Designing a minibinder for an ASCH domain-containing protein

The target is an ASCH domain-containing protein from Bacteria candidate phyla.

Target sequence: MNHIAIMKKSWGLTRKILSGQKTCEERWYKTKRPPFDLVKPGDDIYFKDSGEPVSIKAKITKVLQFDNLTPAKSAEIASRYAMADLGTSEIPSAIKDYTSHKNYCVIVFFDNVERIEPFNVDKIGFGAMAAWLCVNDINTIKL

Starting binder sequence: QPKRDYITKDEVIAAAKKFIDEKIKDDKKLSDAFNAAIKDFSKLKEDEYPIEEGFKTFDQIMAENVKNDPNFDADEITEDDFLDYLEDAAQ

The two are predicted to dock like this:
Amino acid sequence: MNHIAIMKKSWGLTRKILSGQKTCEERWYKTKRPPFDLVKPGDDIYFKDSGEPVSIKAKITKVLQFDNLTPAKSAEIASRYAMADLGTSEIPSAIKDYTSHKNYCVIVFFDNVERIEPFNVDKIGFGAMAAWLCVNDINTIKL
Amino acid sequence: QPKRDYITKDEVIAAAKKFIDEKIKDDKKLSDAFNAAIKDFSKLKEDEYPIEEGFKTFDQIMAENVKNDPNFDADEITEDDFLDYLEDAAQ
Repeated sequence: MNHIAIMKKSWGLTRKILSGQKTCEERWYKTKRPPFDLVKPGDDIYFKDSGEPVSIKAKITKVLQFDNLTPAKSAEIASRYAMADLGTSEIPSAIKDYTSHKNYCVIVFFDNVERIEPFNVDKIGFGAMAAWLCVNDINTIKL
Repeated sequence: QPKRDYITKDEVIAAAKKFIDEKIKDDKKLSDAFNAAIKDFSKLKEDEYPIEEGFKTFDQIMAENVKNDPNFDADEITEDDFLDYLEDAAQ
């Protein structure tokens, strides 16, 4: 399965993926939704910043999933993986606030990071607000 | 209080306007997309939705409206934040 993770551009995390400082991606959800219960080790992951084409590819090596979260458990998870996710042990207050109200978390670890020839994707089937796309073959949604 | 599992068309529109004003008004591209989606959503005949379907319908209308901008994205925070606004409106 192929995944596209759409990153908040202002957070600068795709640069950290390319440099090797960021080795996992966390997604936190109020309700269960992809990639929760779908993403597996061995899947390919692609990254793009919001408003820009896909330009990074990696291989998913490990997946962790958490449900029935409390604010305390969410803070523990966010702290435990902060270096791998953010490239720093300091968690911005905006991220602390964001994760404190979520019920689900998925963490994907990846390696084999490479810069690729940029391409756009068709999001029509996923919705304008979707920030993670799951497809069997990314070539079906390449523009 | 028991939580409703449905939301009215007018409640979706009001929640979207509140979301624009409180969360995204400084992002012109996103605010414009939401305002356009409000206009088209208001034209739908259905008056009530399951909350998840109200969200999905609004999001798909927005996707159709921005389909000619392949670089349009809402960030990962917007999805859950807007859903929270719909759930609050449905109380």

All structures and binding outcomes here are computed, not measured, and reflect how a structure prediction model judges the interface.

1. What does D80A, in the binder's fourth helix, do? The variant is predicted to bind far more weakly than the starting design, which remains the incumbent. Asp80 forms salt bridges with target Arg33 and Lys102 and a hydrogen bond to the backbone of target Lys30. Alanine's methyl group can do none of this, which probably explains why the model cannot place the binder reliably.

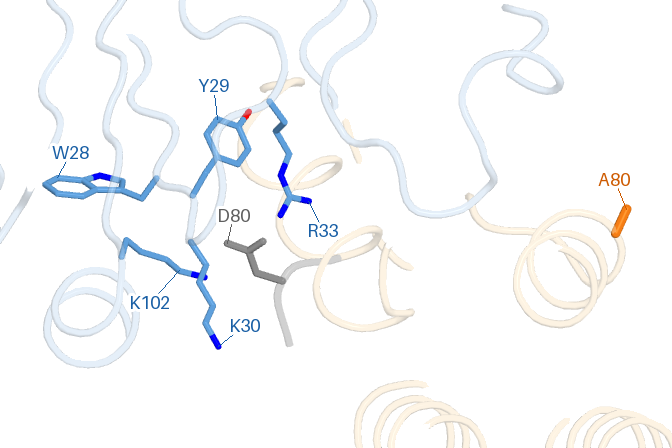
D80A, overlaid on the incumbent's pose, with the old side chain gray, the new one orange, and target residues including Lys30, Arg33 and Lys102 blue. Only one of the repeated predictions is pictured each time, with dashes for its possible hydrogen bonds; the text counts only contacts that most of the models share.

2. How does F34Y, which adds a hydroxyl in the second helix, fare? Binding becomes much less likely, by the model. Binder Phe34 rests against target Met129, and with tyrosine no dependable arrangement of the complex emerges. A polar group may be hard to accommodate at this hydrophobic contact.

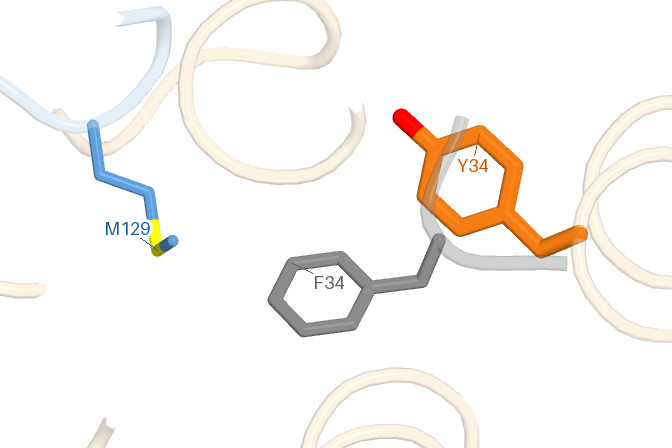
F34Y, superimposed on the incumbent's pose, beside target Met129.

3. What if position 80 takes a large aromatic side chain, as in D80W? The modelled interface deteriorates sharply, and the binder's placement becomes uncertain. Since small and large replacements fare alike, the likely cause is losing the carboxylate that pairs with target Arg33 and Lys102.

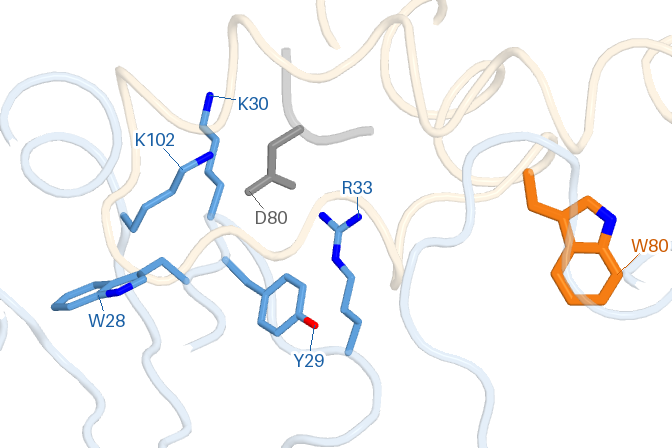
D80W, laid over the incumbent's pose, with target Lys30, Arg33 and Lys102.

4. Does L83Y, a turn further along the fourth helix, matter? Predicted binding is far weaker. Binder Leu83 only grazes target Thr31 and Arg33, yet the variant has no convincing docked position. The ring may not fit, though such faint contacts do not explain so large an effect.

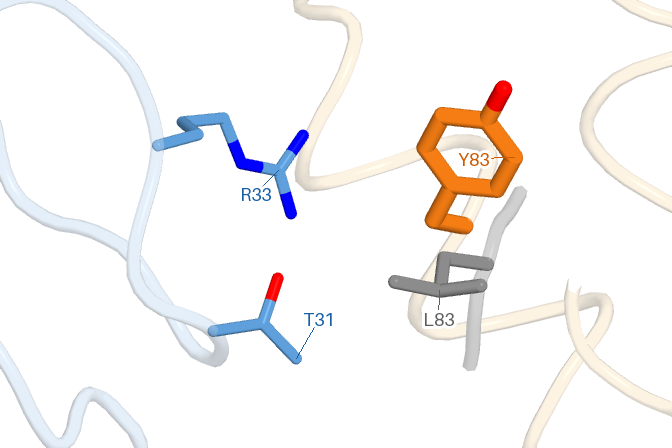
L83Y, overlaid on the incumbent's pose, near target Thr31 and Arg33.

5. What follows from D73H, in the loop before the fourth helix? The modelled interface deteriorates. Binder Asp73 forms salt bridges with target Lys48 and Lys123 and a hydrogen bond to the Gly51 backbone. Histidine still touches these lysines, and its backbone bonds to target Ser50, but the charge pairing is gone. New contacts from binder Glu79 and Asp84 apparently cannot compensate.

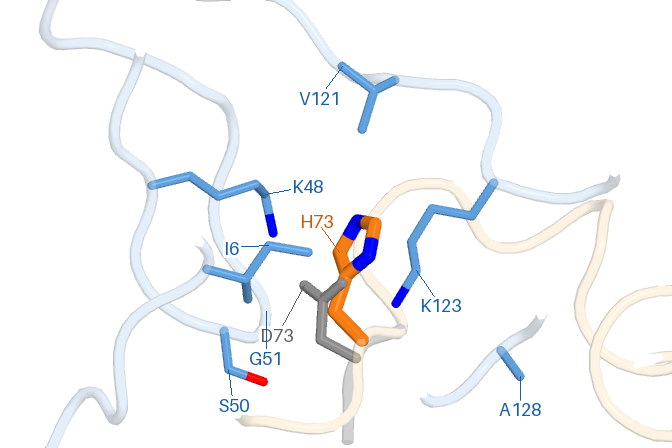
D73H among target Lys48, Ser50, Gly51 and Lys123.

6. How does the fourth helix take E79Q, which turns an acid into an amide? This variant is predicted to bind more weakly. Glutamine keeps the contact with target Met129 but gives up glutamate's contact and salt bridge with target Arg33. Disengaging from that arginine may be the cost, although binder Pro70 also leaves target Asn120.

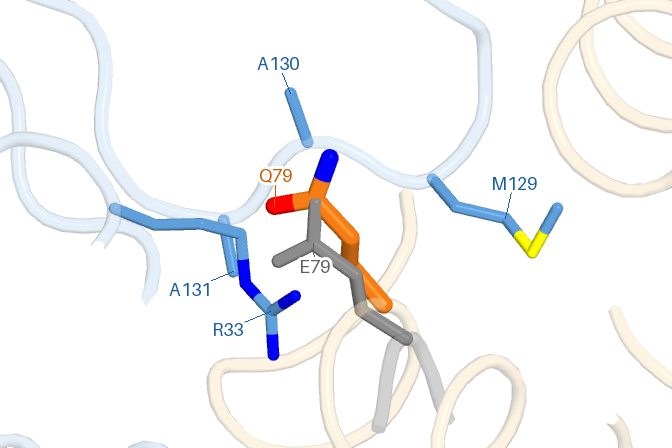
E79Q with target Arg33 and Met129.

7. What happens with E76M in the binder's loop? Predicted binding is about the same, so the incumbent stays. Glu76 pairs with target Arg27 but also lies near the negatively charged target Glu25. Methionine sheds attraction and repulsion together and lies against target Trp11, Arg27 and Tyr98, plausibly an even trade.

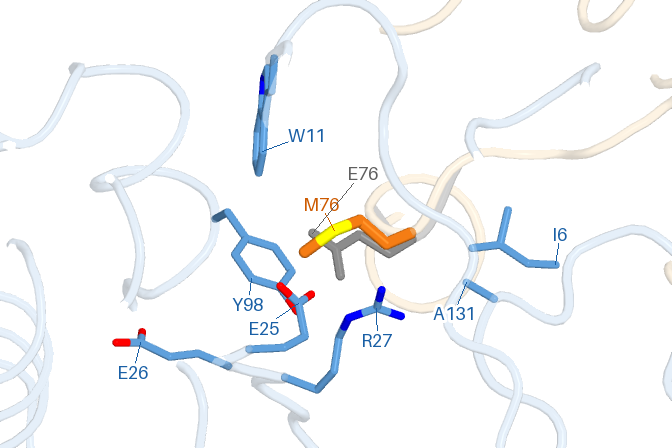
E76M amid target Trp11, Glu25, Arg27 and Tyr98.

8. What comes of F55L, which puts a smaller hydrophobic residue in the third helix? The modelled interface improves, and this variant becomes the incumbent. Phe55 sits against target Met129, whereas leucine hardly reaches it. Meanwhile, binder Phe72 gains contact with target Ala128, and binder Leu83 with target Lys30. The smaller side chain may let the surrounding surfaces settle together.

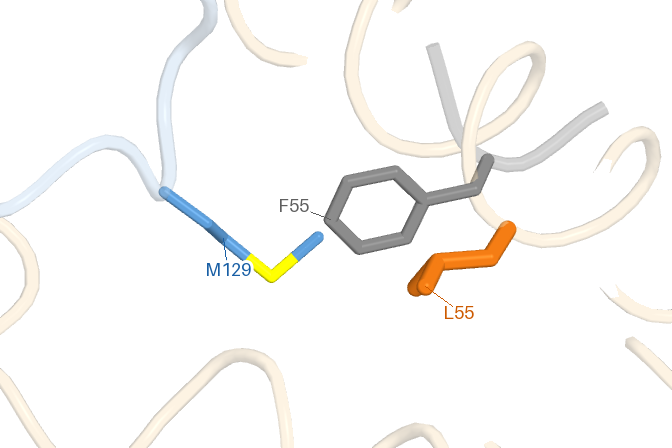
F55L next to target Met129.

9. With Leu55 carried forward, how does E79A fare? By the model, the variant is less likely to bind. Alanine, like glutamine, retains target Met129 but loses Arg33. Binder Asp80 also draws away from target Tyr29 and Lys102, suggesting that position 79 helps seat this stretch of helix.

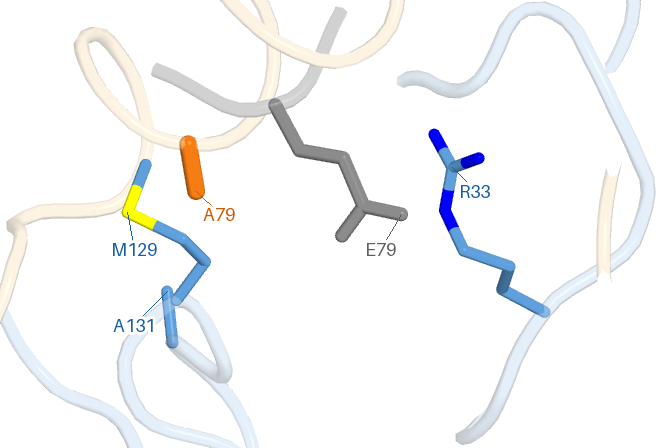
E79A with target Arg33, Met129 and Ala131.

10. What is the effect of D59F, in the third helix? Binding is predicted to be much weaker. Binder Asp59 nestles against target Gly127, Ala128 and Met129, hydrogen bonding to the backbone of Ala128 and Met129. A bulky phenyl ring cannot make those bonds, which may be why the model finds no trustworthy binding arrangement.

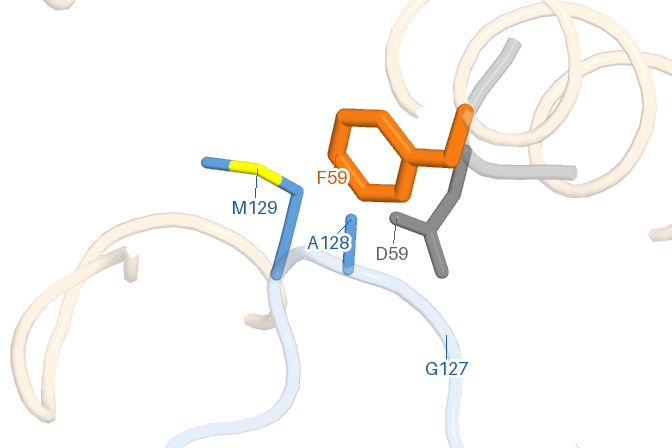
D59F, superimposed on the incumbent's pose, with target Gly127, Ala128 and Met129.

11. How does the loop respond to F72V? The modelled interface deteriorates. Binder Phe72 reaches target Ala128 in the incumbent, while the shorter valine makes no lasting contact with the target. Binder Asp80 and Leu83 also lose packing around target Lys30, so the ring may steady the binder beyond its own site.

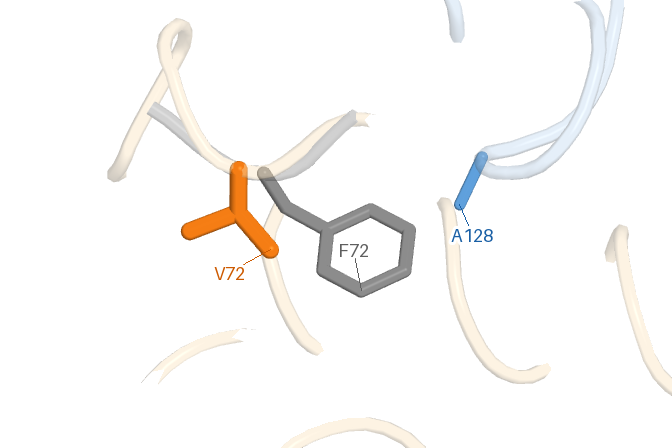
F72V near target Ala128.

12. Does it matter if E79D shortens the acid at position 79 by one carbon? The variant is predicted to bind far more weakly. Aspartate keeps the salt bridge to target Arg33 and the contact with Met129. Nearby, binder Asp80 loses packing against target Lys102 and binder Asp81 meets target Tyr98. The helix may shift to suit the shorter reach, but the contacts leave the size of the penalty unexplained.

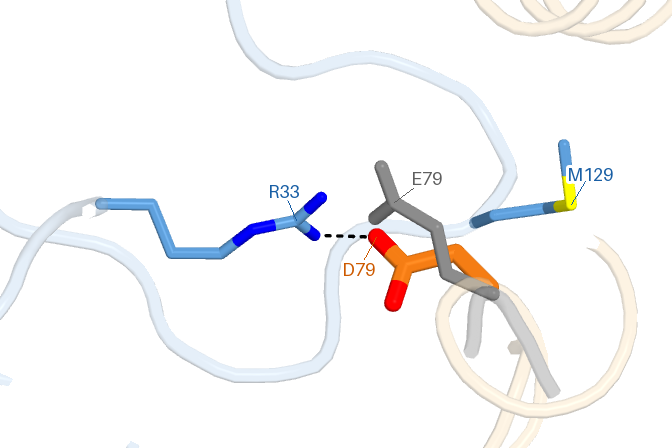
E79D alongside target Arg33 and Met129.

13. What does an aromatic ring in the loop, from E76Y, bring? The modelled interface deteriorates greatly. In this incumbent, Glu76 pairs with target Arg27 and hydrogen bonds to the backbone of target Lys8, while its own backbone bonds to target Tyr98. Tyrosine touches target Trp11, Arg27 and Tyr98 without those polar links. Methionine made similar contacts harmlessly in the starting design, so the rigid ring may be part of the problem.

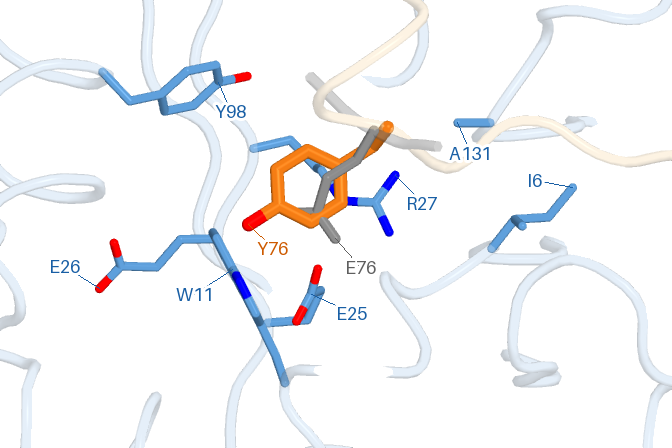
E76Y among target Trp11, Arg27 and Tyr98.

14. And what of E76W at the same position? The model makes binding less likely, though the drop is smaller than with tyrosine. Tryptophan lies against target Lys8, Trp11 and Tyr98 but loses Arg27 and glutamate's hydrogen bonds. Aromatic packing again seems an inadequate replacement, although the contacts do not clearly explain why the larger ring costs less.

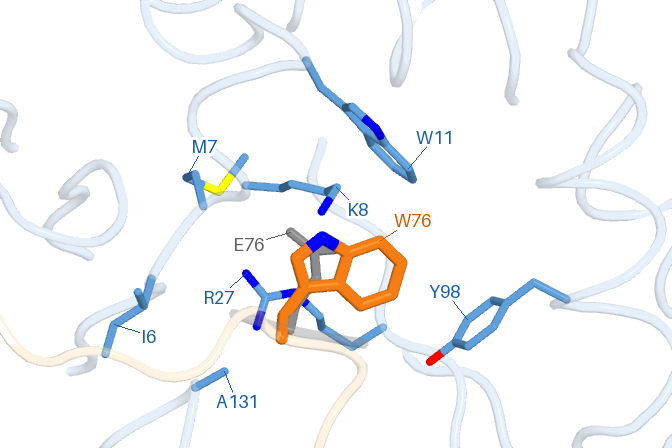
E76W with target Lys8, Trp11, Arg27 and Tyr98.

15. What happens when I77E puts a charge at the start of the fourth helix? The variant is predicted to bind more tightly, making F55L+I77E the incumbent. Ile77 leans on target Lys8, Trp11 and Tyr98. Glutamate gives up Trp11, keeps Tyr98 and forms a salt bridge with Lys8. Matching the lysine's charge is probably worth more than the lost hydrophobic contact.

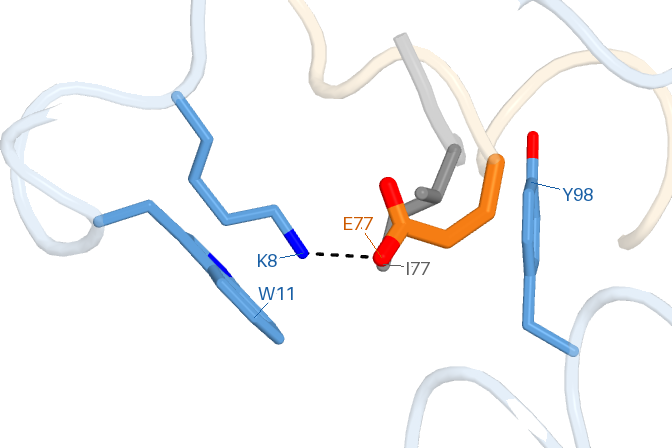
I77E beside target Lys8, Trp11 and Tyr98.

16. Does E64M, in the third helix, make a difference? The modelled interface is about as good as before, and the substitution is not kept. Glu64 only brushes target Ile124, whereas methionine settles against it, as does binder Lys67 in this variant. Extra contact at this spot appears to add little.

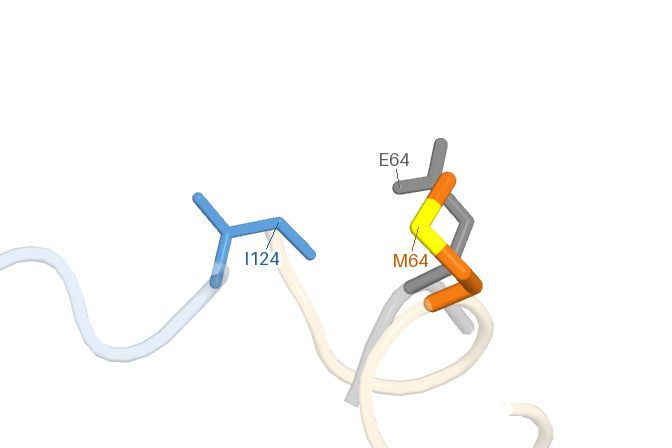
E64M next to target Ile124.

17. What does reversing a charge in the third helix with D59K do? Predicted binding becomes far weaker. Lysine touches target Met129 but lacks aspartate's hydrogen bonds to the target backbone, and binder Ala63 parts from target Gly127 and Ala128. Together with D59F, this suggests that the site needs a short hydrogen bond acceptor.

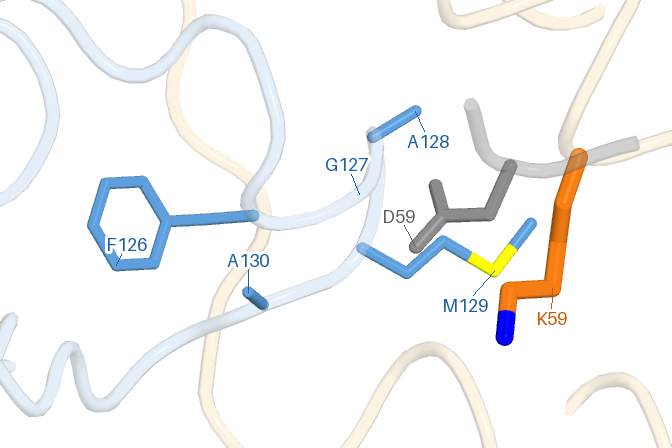
D59K with target Gly127, Ala128 and Met129.

18. How does a charge reversal in the fourth helix, E79R, fare? Predicted binding is essentially unchanged, and the incumbent stays. Arginine loses the salt bridge and brings a positive charge near target Arg33, yet still lies against Arg33 and Met129. Glutamine, alanine and aspartate all lacked that packing on Arg33, so reach may matter more than charge, though they were tried in earlier incumbents.

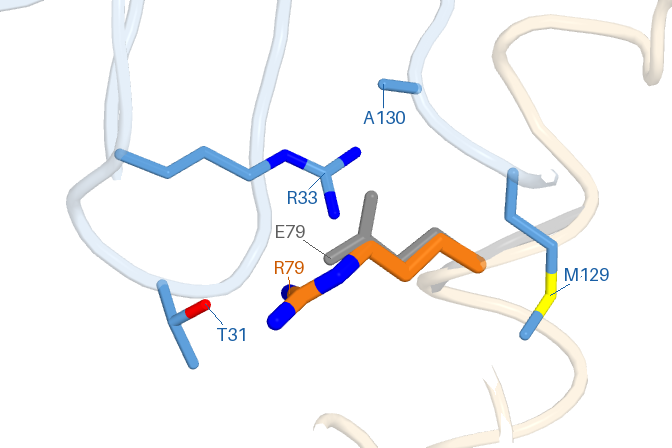
E79R near target Thr31, Arg33 and Met129.

The best design overall is F55L+I77E, which has a confidently modelled interface and is predicted to bind far more tightly than the starting design.

Final binder sequence: QPKRDYITKDEVIAAAKKFIDEKIKDDKKLSDAFNAAIKDFSKLKEDEYPIEEGLKTFDQIMAENVKNDPNFDADEETEDDFLDYLEDAAQ

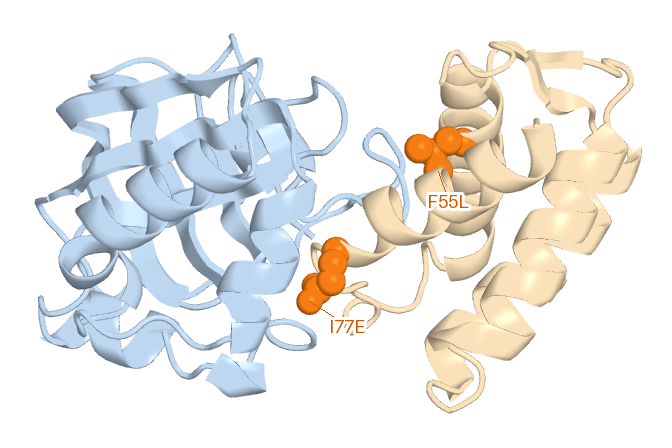
The whole final complex, with the target pale blue, the binder pale orange and the side chains changed by F55L+I77E as orange spheres.

The predictions favor a binder that meets this target's basic residues with acids: Asp73 for target Lys48 and Lys123, Glu77 for target Lys8, and Asp80 for target Arg33 and Lys102. They also favor the short Asp59 against the target backbone at Ala128 and Met129. Binder position 79 appears to need a long side chain that lies along target Arg33 and Met129, while position 76 suits glutamate and, in the starting design, tolerates flexible methionine.

Around target Ala128 and Met129, the model prefers hydrophobic residues of particular sizes, namely binder Phe34, Leu55 and Phe72. The predictions argue against replacing the binder's aspartates at 59, 73 and 80, shortening the side chains at 72 and 79, placing tyrosine at 34 or 83, and putting an aromatic ring at 76.